# Editing a nanobody against a Geminocystis LprI-like protein

The target was a lysozyme inhibitor LprI-like N-terminal domain-containing protein from Geminocystis, and the sequence used may be just one domain of it. The binding site lay on helices, with hydrophobic and aromatic side chains set among polar and charged ones.

Target sequence: MKMKESEAIEILNNRLKEVINKINLSLDLEGQNLLKKSQLTWIDYAQAKCELMADKFRGGTHQGLAYGYCFIEEQVNRIKELIAIENDHNNL

Starting nanobody (VHH): QVQLVESGGGLVQAEGSLRLSCLVSGDTDFGFQVGWYRQAPGKQREFVARIVLGDITDYADSVRGRFTISKDNSKKTLYLQMGSLQPEDTAVYYCRLLGRRSYWGQGTQVTVSS

Backbone model:
Amino acid sequence: MKMKESEAIEILNNRLKEVINKINLSLDLEGQNLLKKSQLTWIDYAQAKCELMADKFRGGTHQGLAYGYCFIEEQVNRIKELIAIENDHNNL
Amino acid sequence: QVQLVESGGGLVQAEGSLRLSCLVSGDTDFGFQVGWYRQAPGKQREFVARIVLGDITDYADSVRGRFTISKDNSKKTLYLQMGSLQPEDTAVYYCRLLGRRSYWGQGTQVTVSS
């Protein structure tokens, strides 16, 4: 049986938190504020995108599932982006 | 199936404090984004504070430094500690859970007298 979407989202949220915490350790206060702004903007984008992607199932039982799948992909992509940012900052 | 119930509102004098609570019940993805909004009579609902990813907090400029948002995942409860209250903070306060769907509570009235 495949893992439930809610379990996957929770695991990926925890991974995001770990990556963000690691990057913050290498940043000064201004850099930490920029990362915070980036994360707030990303979550608003991801939420809006996944609402749009799920809208073709509006009112149906698949709307929540489509949203969840979309959001999992966004979390995975964001983790990759943050790791790339971390690596770039460390390779001056 | 998801319900949000706000409590803790009431009448308070200026410079006073209140603590709002929002109990989340039902099958939920409580960890995406949770927050507080408010609506004064005749005005649009406005953002007050939110927690995203469980730890990142965000505040409207009008409340930064006076209000503190927090949550207790084990109790499925969101809190808003409001300090240094002013008459301009008078509004119905709503909690919001934003995940696979958007959920709103019914609101709790906060009235700040001068």
């Amino acid at each position: 049986m495949k893992m439930k979407e809610s379990e996957a989202i929770e695991i990926l949220n925890n991974r995001l938190k770990e990556v963000i915490n690691k990057i913050n350790l290498s940043l000064d206060l201004e850099g930490q504020n920029l990362l915070k702004k980036s994360q707030l903007t990303w979550i608003d984008y991801a939420q809006a995108k996944c609402e749009l992607m799920a809208d073709k199932f509006r009112g149906g039982t698949h709307q929540g599932l489509a949203y969840g799948y979309c959001f999992i992909e966004e979390q995975v992509n964001r983790i990759k982006e943050l790791i790339a940012i971390e690596n770039d900052h460390n390779n001056l | 199936q998801v319900q949000l119930v706000e409590s803790g509102g009431g009448l308070v004098q200026a410079e006073g404090s209140l603590r709002l609570s929002c109990l989340v019940s039902g099958d939920t993805d409580f960890g995406f984004q949770v927050g507080w909004y408010r609506q004064a009579p005749g005005k649009q609902r406005e953002f007050v504070a939110r927690i995203v990813l469980g730890d990142i907090t965000d505040y409207a400029d009008s409340v930064r430094g006076r209000f503190t948002i927090s949550k207790d995942n084990s109790k499925k409860t969101l809190y808003l500690q409001m300090g240094s209250l002013q008459p301009e903070d008078t509004a119905v306060y709503y909690c919001r859970l934003l995940g696979r769907r958007s959920y709103w509570g019914q609101g709790t009235q906060v009235t700040v007298s001068s």

Every structure and every effect on binding described here was computed, not measured. Each design was made from the best one so far, called the baseline. Numbering is sequential along each chain. Edited residues belong to the binder, and the residues they touch belong to the target.

## Design 1: F32V

In the binder's CDR1 loop, F32 packed against the target's I9, Y67 and F71. With valine in its place, predicted affinity went up, and this became the baseline.

V32 touched only F71, while the binder's L53 gained a backbone hydrogen bond to the target's Q39. Removing the bulky ring may have let the nanobody settle more closely.

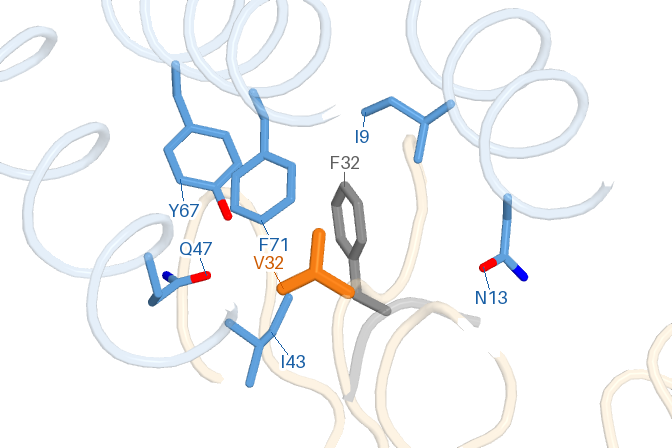
F32V near I9, Y67 and F71, with the old side chain gray, the new one orange and target residues blue. These views use one predicted model apiece and draw its polar contacts as dashes; a bond that most other predictions lack is treated as absent in the text.

## Design 2: R50Q+T57L

In CDR2, R50 formed a salt bridge with D44, and the backbone of T57 hydrogen-bonded to K36. Against the baseline, the pair was predicted to be far worse.

L57 kept the backbone bond, but Q50 only grazed L40. The target's Q47 gained a hydrogen bond from the binder's Q33 and lost one from its G99. The missing salt bridge is a plausible cause, though neither edit was tested alone.

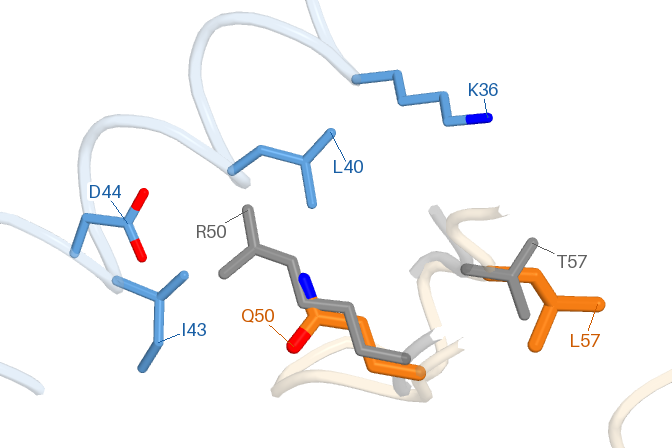
R50Q+T57L with the target's K36, L40, I43 and D44.

## Design 3: L53R+I56Q

L53, in CDR2, packed against N13, W42, I43, F71 and Q75, besides its backbone bond to Q39. Nearby I56 lay against K36, Q39 and L40. Placed in the baseline, these edits shifted predicted binding sharply for the worse.

No reliable bound structure emerged. Both edits put polar groups where greasy side chains had packed, and burying arginine's charge could be especially costly.

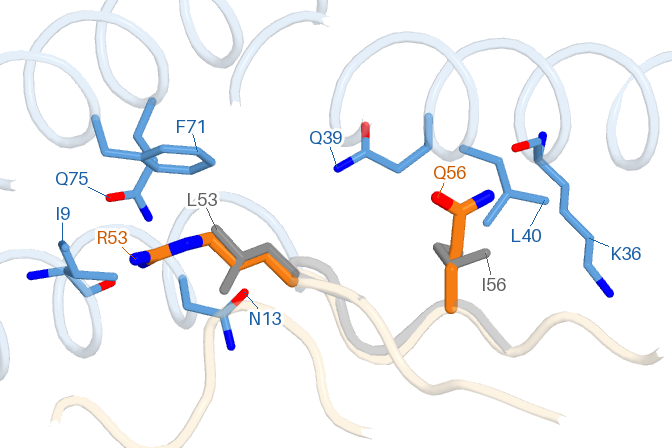
L53R+I56Q laid onto the earlier design's pose, near the target's N13, K36, L40 and F71.

## Design 4: D29S+V32N

In CDR1, D29 rested against S6 and V32 against F71. Given both edits, the variant was expected to surpass the baseline, and it took over that role.

S29 had no steady contact. N32 stayed on F71 and added hydrogen bonds to Q47 and Y67. Those bonds may have helped, as might removing a negative charge near the target's acidic E5 and E10.

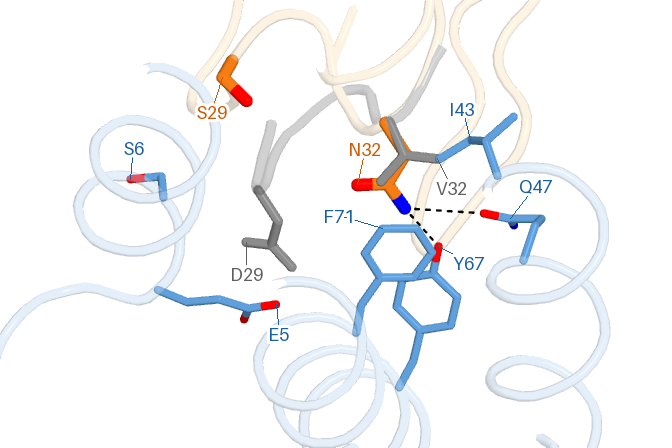
D29S+V32N with the target's E5, S6, Q47, Y67 and F71.

## Design 5: N32H+L53R

N32 bonded to Q47 and Y67 and touched F71, while L53 sat in the patch around W42 and I43. This variant's predicted affinity was far lower than the baseline's.

Again the complex could not be modelled with confidence. Arginine at 53 was common to both such cases, which casts suspicion on it without clearing the histidine.

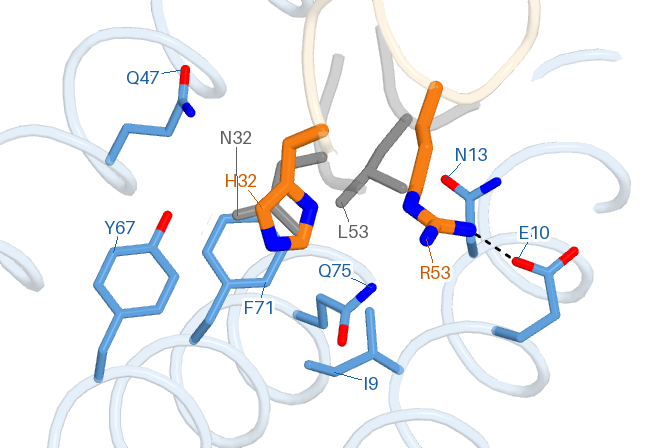
N32H+L53R with the target's N13, Q47, Y67 and F71.

## Design 6: D58E+S102E

D58, in CDR2, packed against L40, and S102, in CDR3, had no steady partner. Predicted affinity rose, and both edits were carried forward.

E58 still lay on L40, and E102 made no lasting contact. The contacts do not explain the gain.

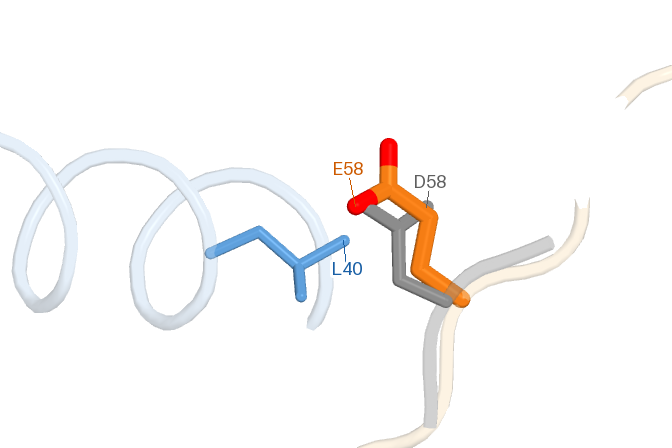
D58E beside the target's L40.

## Design 7: L53I+R100H

L53 occupied the W42 patch, and R100, in CDR3, formed a salt bridge with E5 while packing on G64 and Y67. Compared with the baseline, this design was modelled as worse.

I53 no longer contacted Q75 or bonded to Q39. H100 kept its packing but lost the salt bridge, as might be expected of a shorter, mostly neutral side chain. Hydrogen bonds from the binder's D55 to N13 and from its G99 to Y67 also disappeared. Either edit could have been responsible.

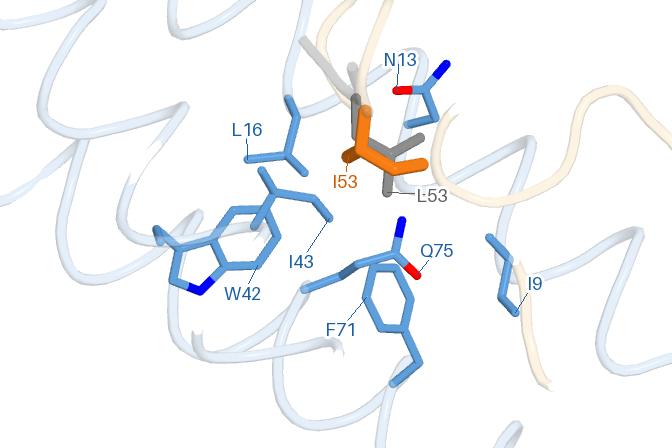
L53I among the target's N13, W42, I43, F71 and Q75.

## Design 8: N32P+I56V

N32 touched F71 and bonded to Q47 and Y67, while I56 packed on I20, K36, Q39 and L40. Introduced together, the edits shifted predicted binding favorably, giving a new baseline.

P32 kept only F71, and V56 gave up I20. The asparagine's hydrogen bonds were evidently dispensable. Proline may have stiffened CDR1 in a useful shape, or valine may have fitted more comfortably.

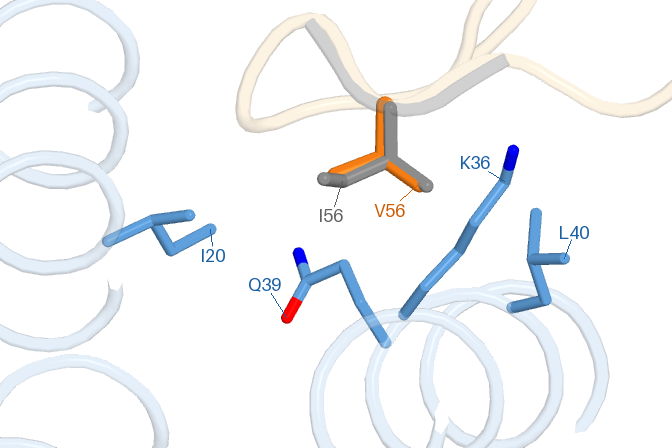
I56V with the target's I20, K36, Q39 and L40.

## Design 9: T57N+G99L

Both original residues bonded through their backbones, T57 to K36 and the CDR3 residue G99 to Q47 and Y67. With these edits, the variant was expected to fall short of the baseline.

All those bonds survived, so the contacts leave the drop unexplained. Leucine may have strained a loop position that glycine occupied easily.

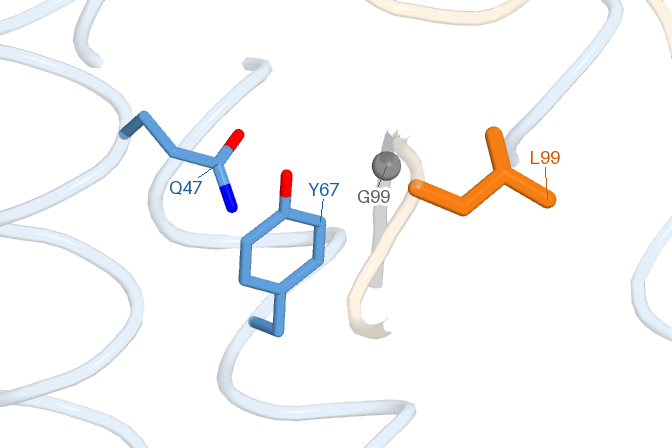
G99L beside the target's Q47 and Y67.

## Design 10: L53K

This edit changed only the leucine that packed against N13, W42, I43, F71 and Q75. Computed affinity came out far below that of the baseline.

The model found no convincing binding position. With no second edit to share the blame, this supported the inference from the arginine designs: the largely hydrophobic patch seems to reject a long, positively charged side chain.

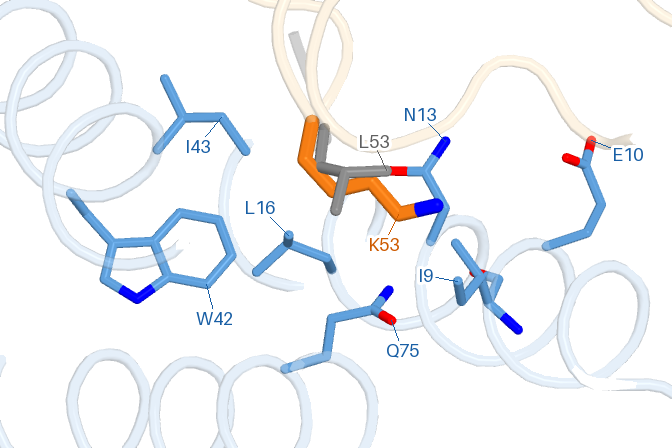
L53K laid onto the earlier design's pose, near the target's N13, L16, W42 and I43.

## Design 11: S29D+P32F

In the baseline, S29 now hydrogen-bonded to E10, and P32 packed on F71. These edits restored the starting residues at both positions. Predicted affinity fell steeply.

D29 returned to S6, without the E10 bond. F32 regained I9 and Y67, but the binder's G99 lost its backbone bonds to Q47 and Y67. Consistent with design 1, the large ring may have held neighboring loops away from the target, and aspartate may also have been repelled by E10.

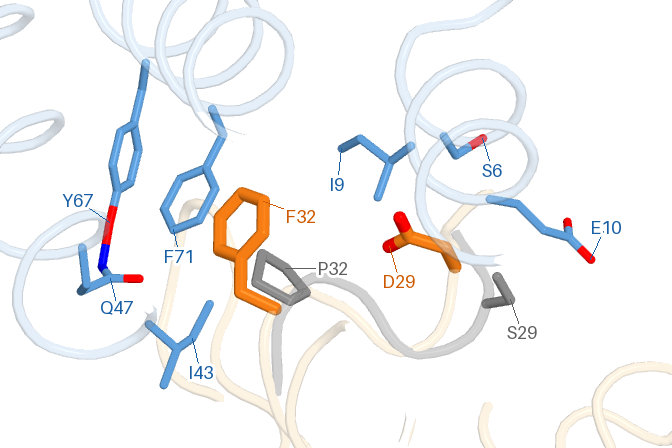
S29D+P32F with the target's S6, I9, E10, Y67 and F71.

## Design 12: L53V

Here the leucine in the W42 patch was shortened to valine. Predicted binding was about equivalent to that of the baseline, which stayed in place.

V53 kept N13, W42, F71 and the backbone bond to Q39, and picked up L16 while losing I43 and Q75. Backbone bonds from the binder's T57 to K36 and its G99 to Y67 dropped out. The patch apparently had some tolerance for a smaller hydrophobic residue.

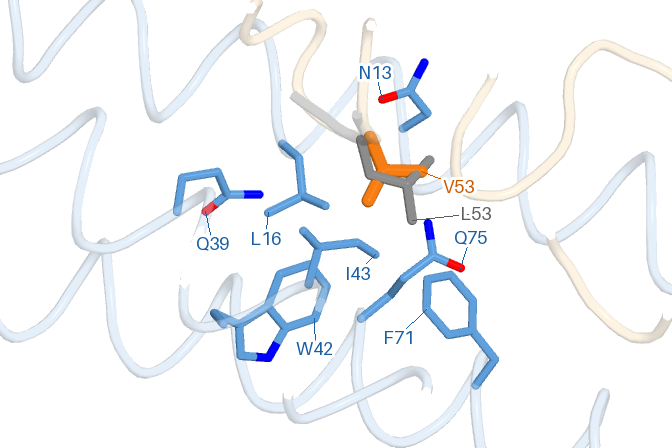
L53V among the target's N13, L16, Q39, W42 and F71.

## Design 13: L53V+G99L

This design paired the same shortening of L53 with a leucine at G99, whose backbone bonded to Q47 and Y67. In the baseline, the combination moved predicted binding strongly in the unfavorable direction.

V53 packed on N13, L16, W42 and I43 and still bonded to Q39. L99 lost the backbone bonds and only brushed I9 and Y67, and the binder's R100 came off Y67. Since L53V alone was neutral, G99L, by itself or in this pairing, was the likely cause.

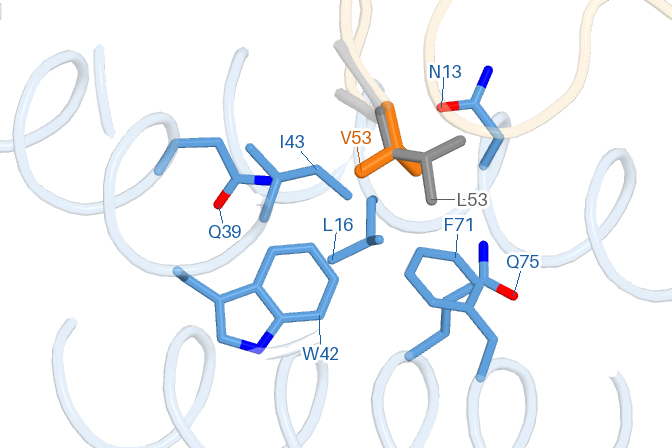
L53V with the target's N13, L16, Q39, W42 and I43.

## Design 14: G54S+T57S

These CDR2 residues made backbone hydrogen bonds, G54 to N13 and T57 to K36. Given serine at both, the variant was expected to trail the baseline by a wide margin.

Both bonds remained, and S54 added packing on L16 and K17 and a hydrogen bond to Q39. However, the binder's L53 lost its own bond to Q39. The new side chain may have crowded a tight turn, although T57S could also have contributed.

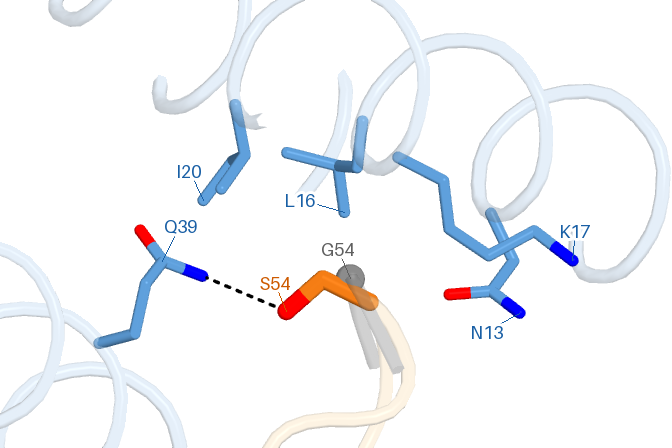
G54S with the target's N13, L16, K17 and Q39.

## Design 15: D27T+D55Y

D27, in CDR1, had no steady contact. D55, in CDR2, hydrogen-bonded to N13 and both packed against and formed a salt bridge with K17. The variant's modelled affinity was much lower than the baseline's.

No trustworthy complex was obtained. Tyrosine is bulky and lacks the charge to pair with K17, making D55Y the likelier, though unproven, culprit.

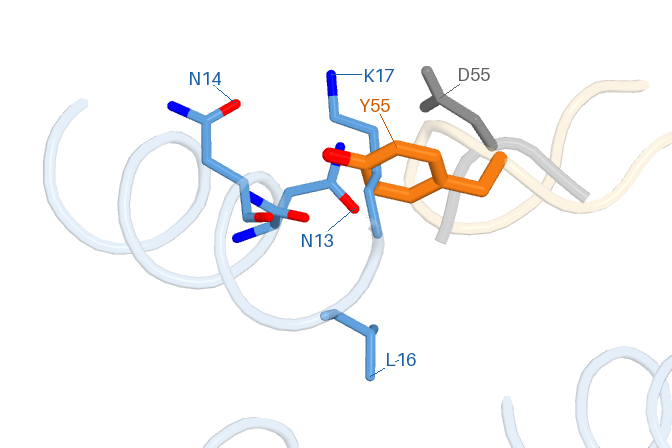
D27T+D55Y laid onto the earlier design's pose, showing position 55 near the target's N13 and K17.

## Design 16: G99S

This edit put serine on the backbone that bonded to Q47 and Y67. Predicted affinity stayed about level, and the baseline was kept.

S99 preserved both bonds, though the binder's T57 lost its bond to K36. There seemed to be room for a small side chain here, but no benefit from it.

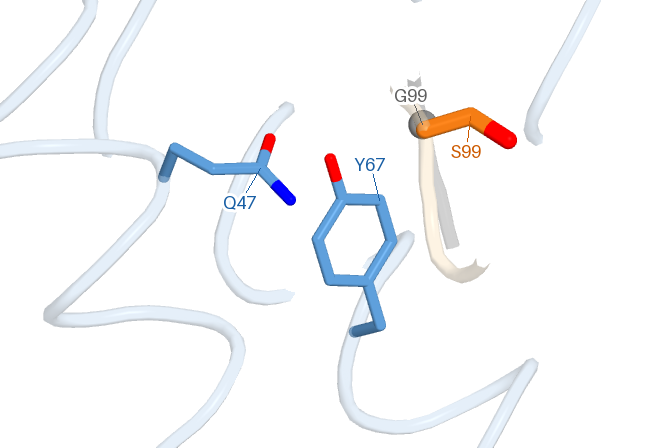
G99S beside the target's Q47 and Y67.

## Design 17: D27Y+V56I

D27 had no regular partner on the target, and V56 packed on K36, Q39 and L40. Relative to the baseline, this design was predicted to be far worse.

Y27 made only glancing contact with S6, and I56 touched the same residues as valine had. The contacts offer no clear reason for so large a drop.

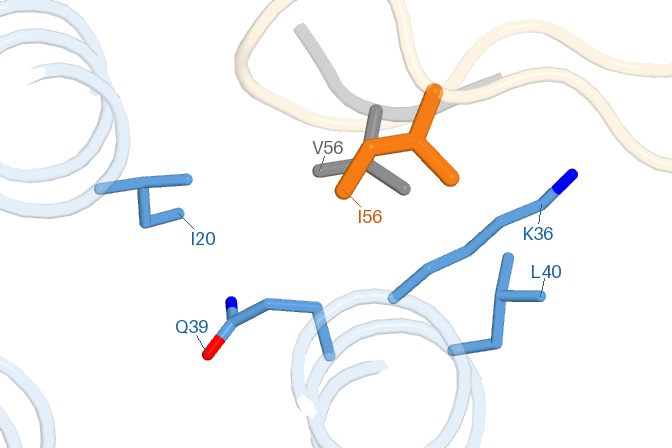
V56I with the target's I20, K36, Q39 and L40.

## Design 18: E58I+G99W

E58 lay against L40, and G99 made its backbone bonds to Q47 and Y67. Placed in the baseline, the pair weakened predicted binding greatly.

I58 stayed on L40. W99 spread across E5, S6, I9, Y67 and G68 but lost the backbone bonds. The binder's Q33 gained contact with I43, while its R50 lost the D44 salt bridge and its V56 left L40. The tryptophan may have levered the nanobody out of position, though its effect was not isolated.

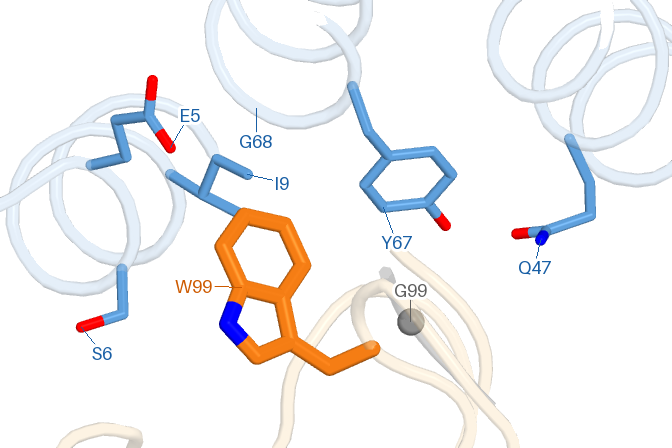
G99W with the target's E5, S6, I9, Y67 and G68.

## What this target wants from a binder

The best design overall was design 8, which differed from the start by D29S+F32P+I56V+D58E+S102E. It was predicted to bind far better than the starting nanobody, with a confidently modelled interface.

Final sequence: QVQLVESGGGLVQAEGSLRLSCLVSGDTSFGPQVGWYRQAPGKQREFVARIVLGDVTEYADSVRGRFTISKDNSKKTLYLQMGSLQPEDTAVYYCRLLGRREYWGQGTQVTVSS

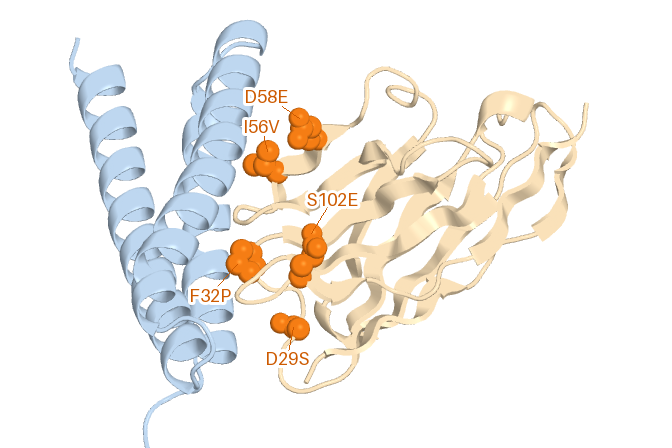
The final complex, with the target pale blue, the binder pale orange and side chains that differ from the start as orange spheres.

The predictions favored an interface built around CDR2. Binder position 53 needed a hydrophobic side chain, leucine or valine, against the target's W42 and F71. Valines at 52 and 56 and glutamate at 58 covered the target's L40. In CDR1, a compact residue at 32 was favored against F71, and the best design paired proline there with a serine at 29 that bonded to the target's E10.

Salt bridges joined the binder's R50, D55 and R100 to the target's D44, K17 and E5, respectively. Every design that replaced one of these binder residues fared worse, though always alongside another edit. Backbone bonds from binder positions 53, 54, 57 and 99 completed the interface, with glycine the safest choice at 54 and glycine or serine at 99.

The predictions argued against a positive charge at 53, phenylalanine at 32 and, less directly, bulk at 99. On this target, a side chain that added contacts often came with lost bonds nearby, and the predictions favored keeping the loops' backbone bonds and charge pairs intact.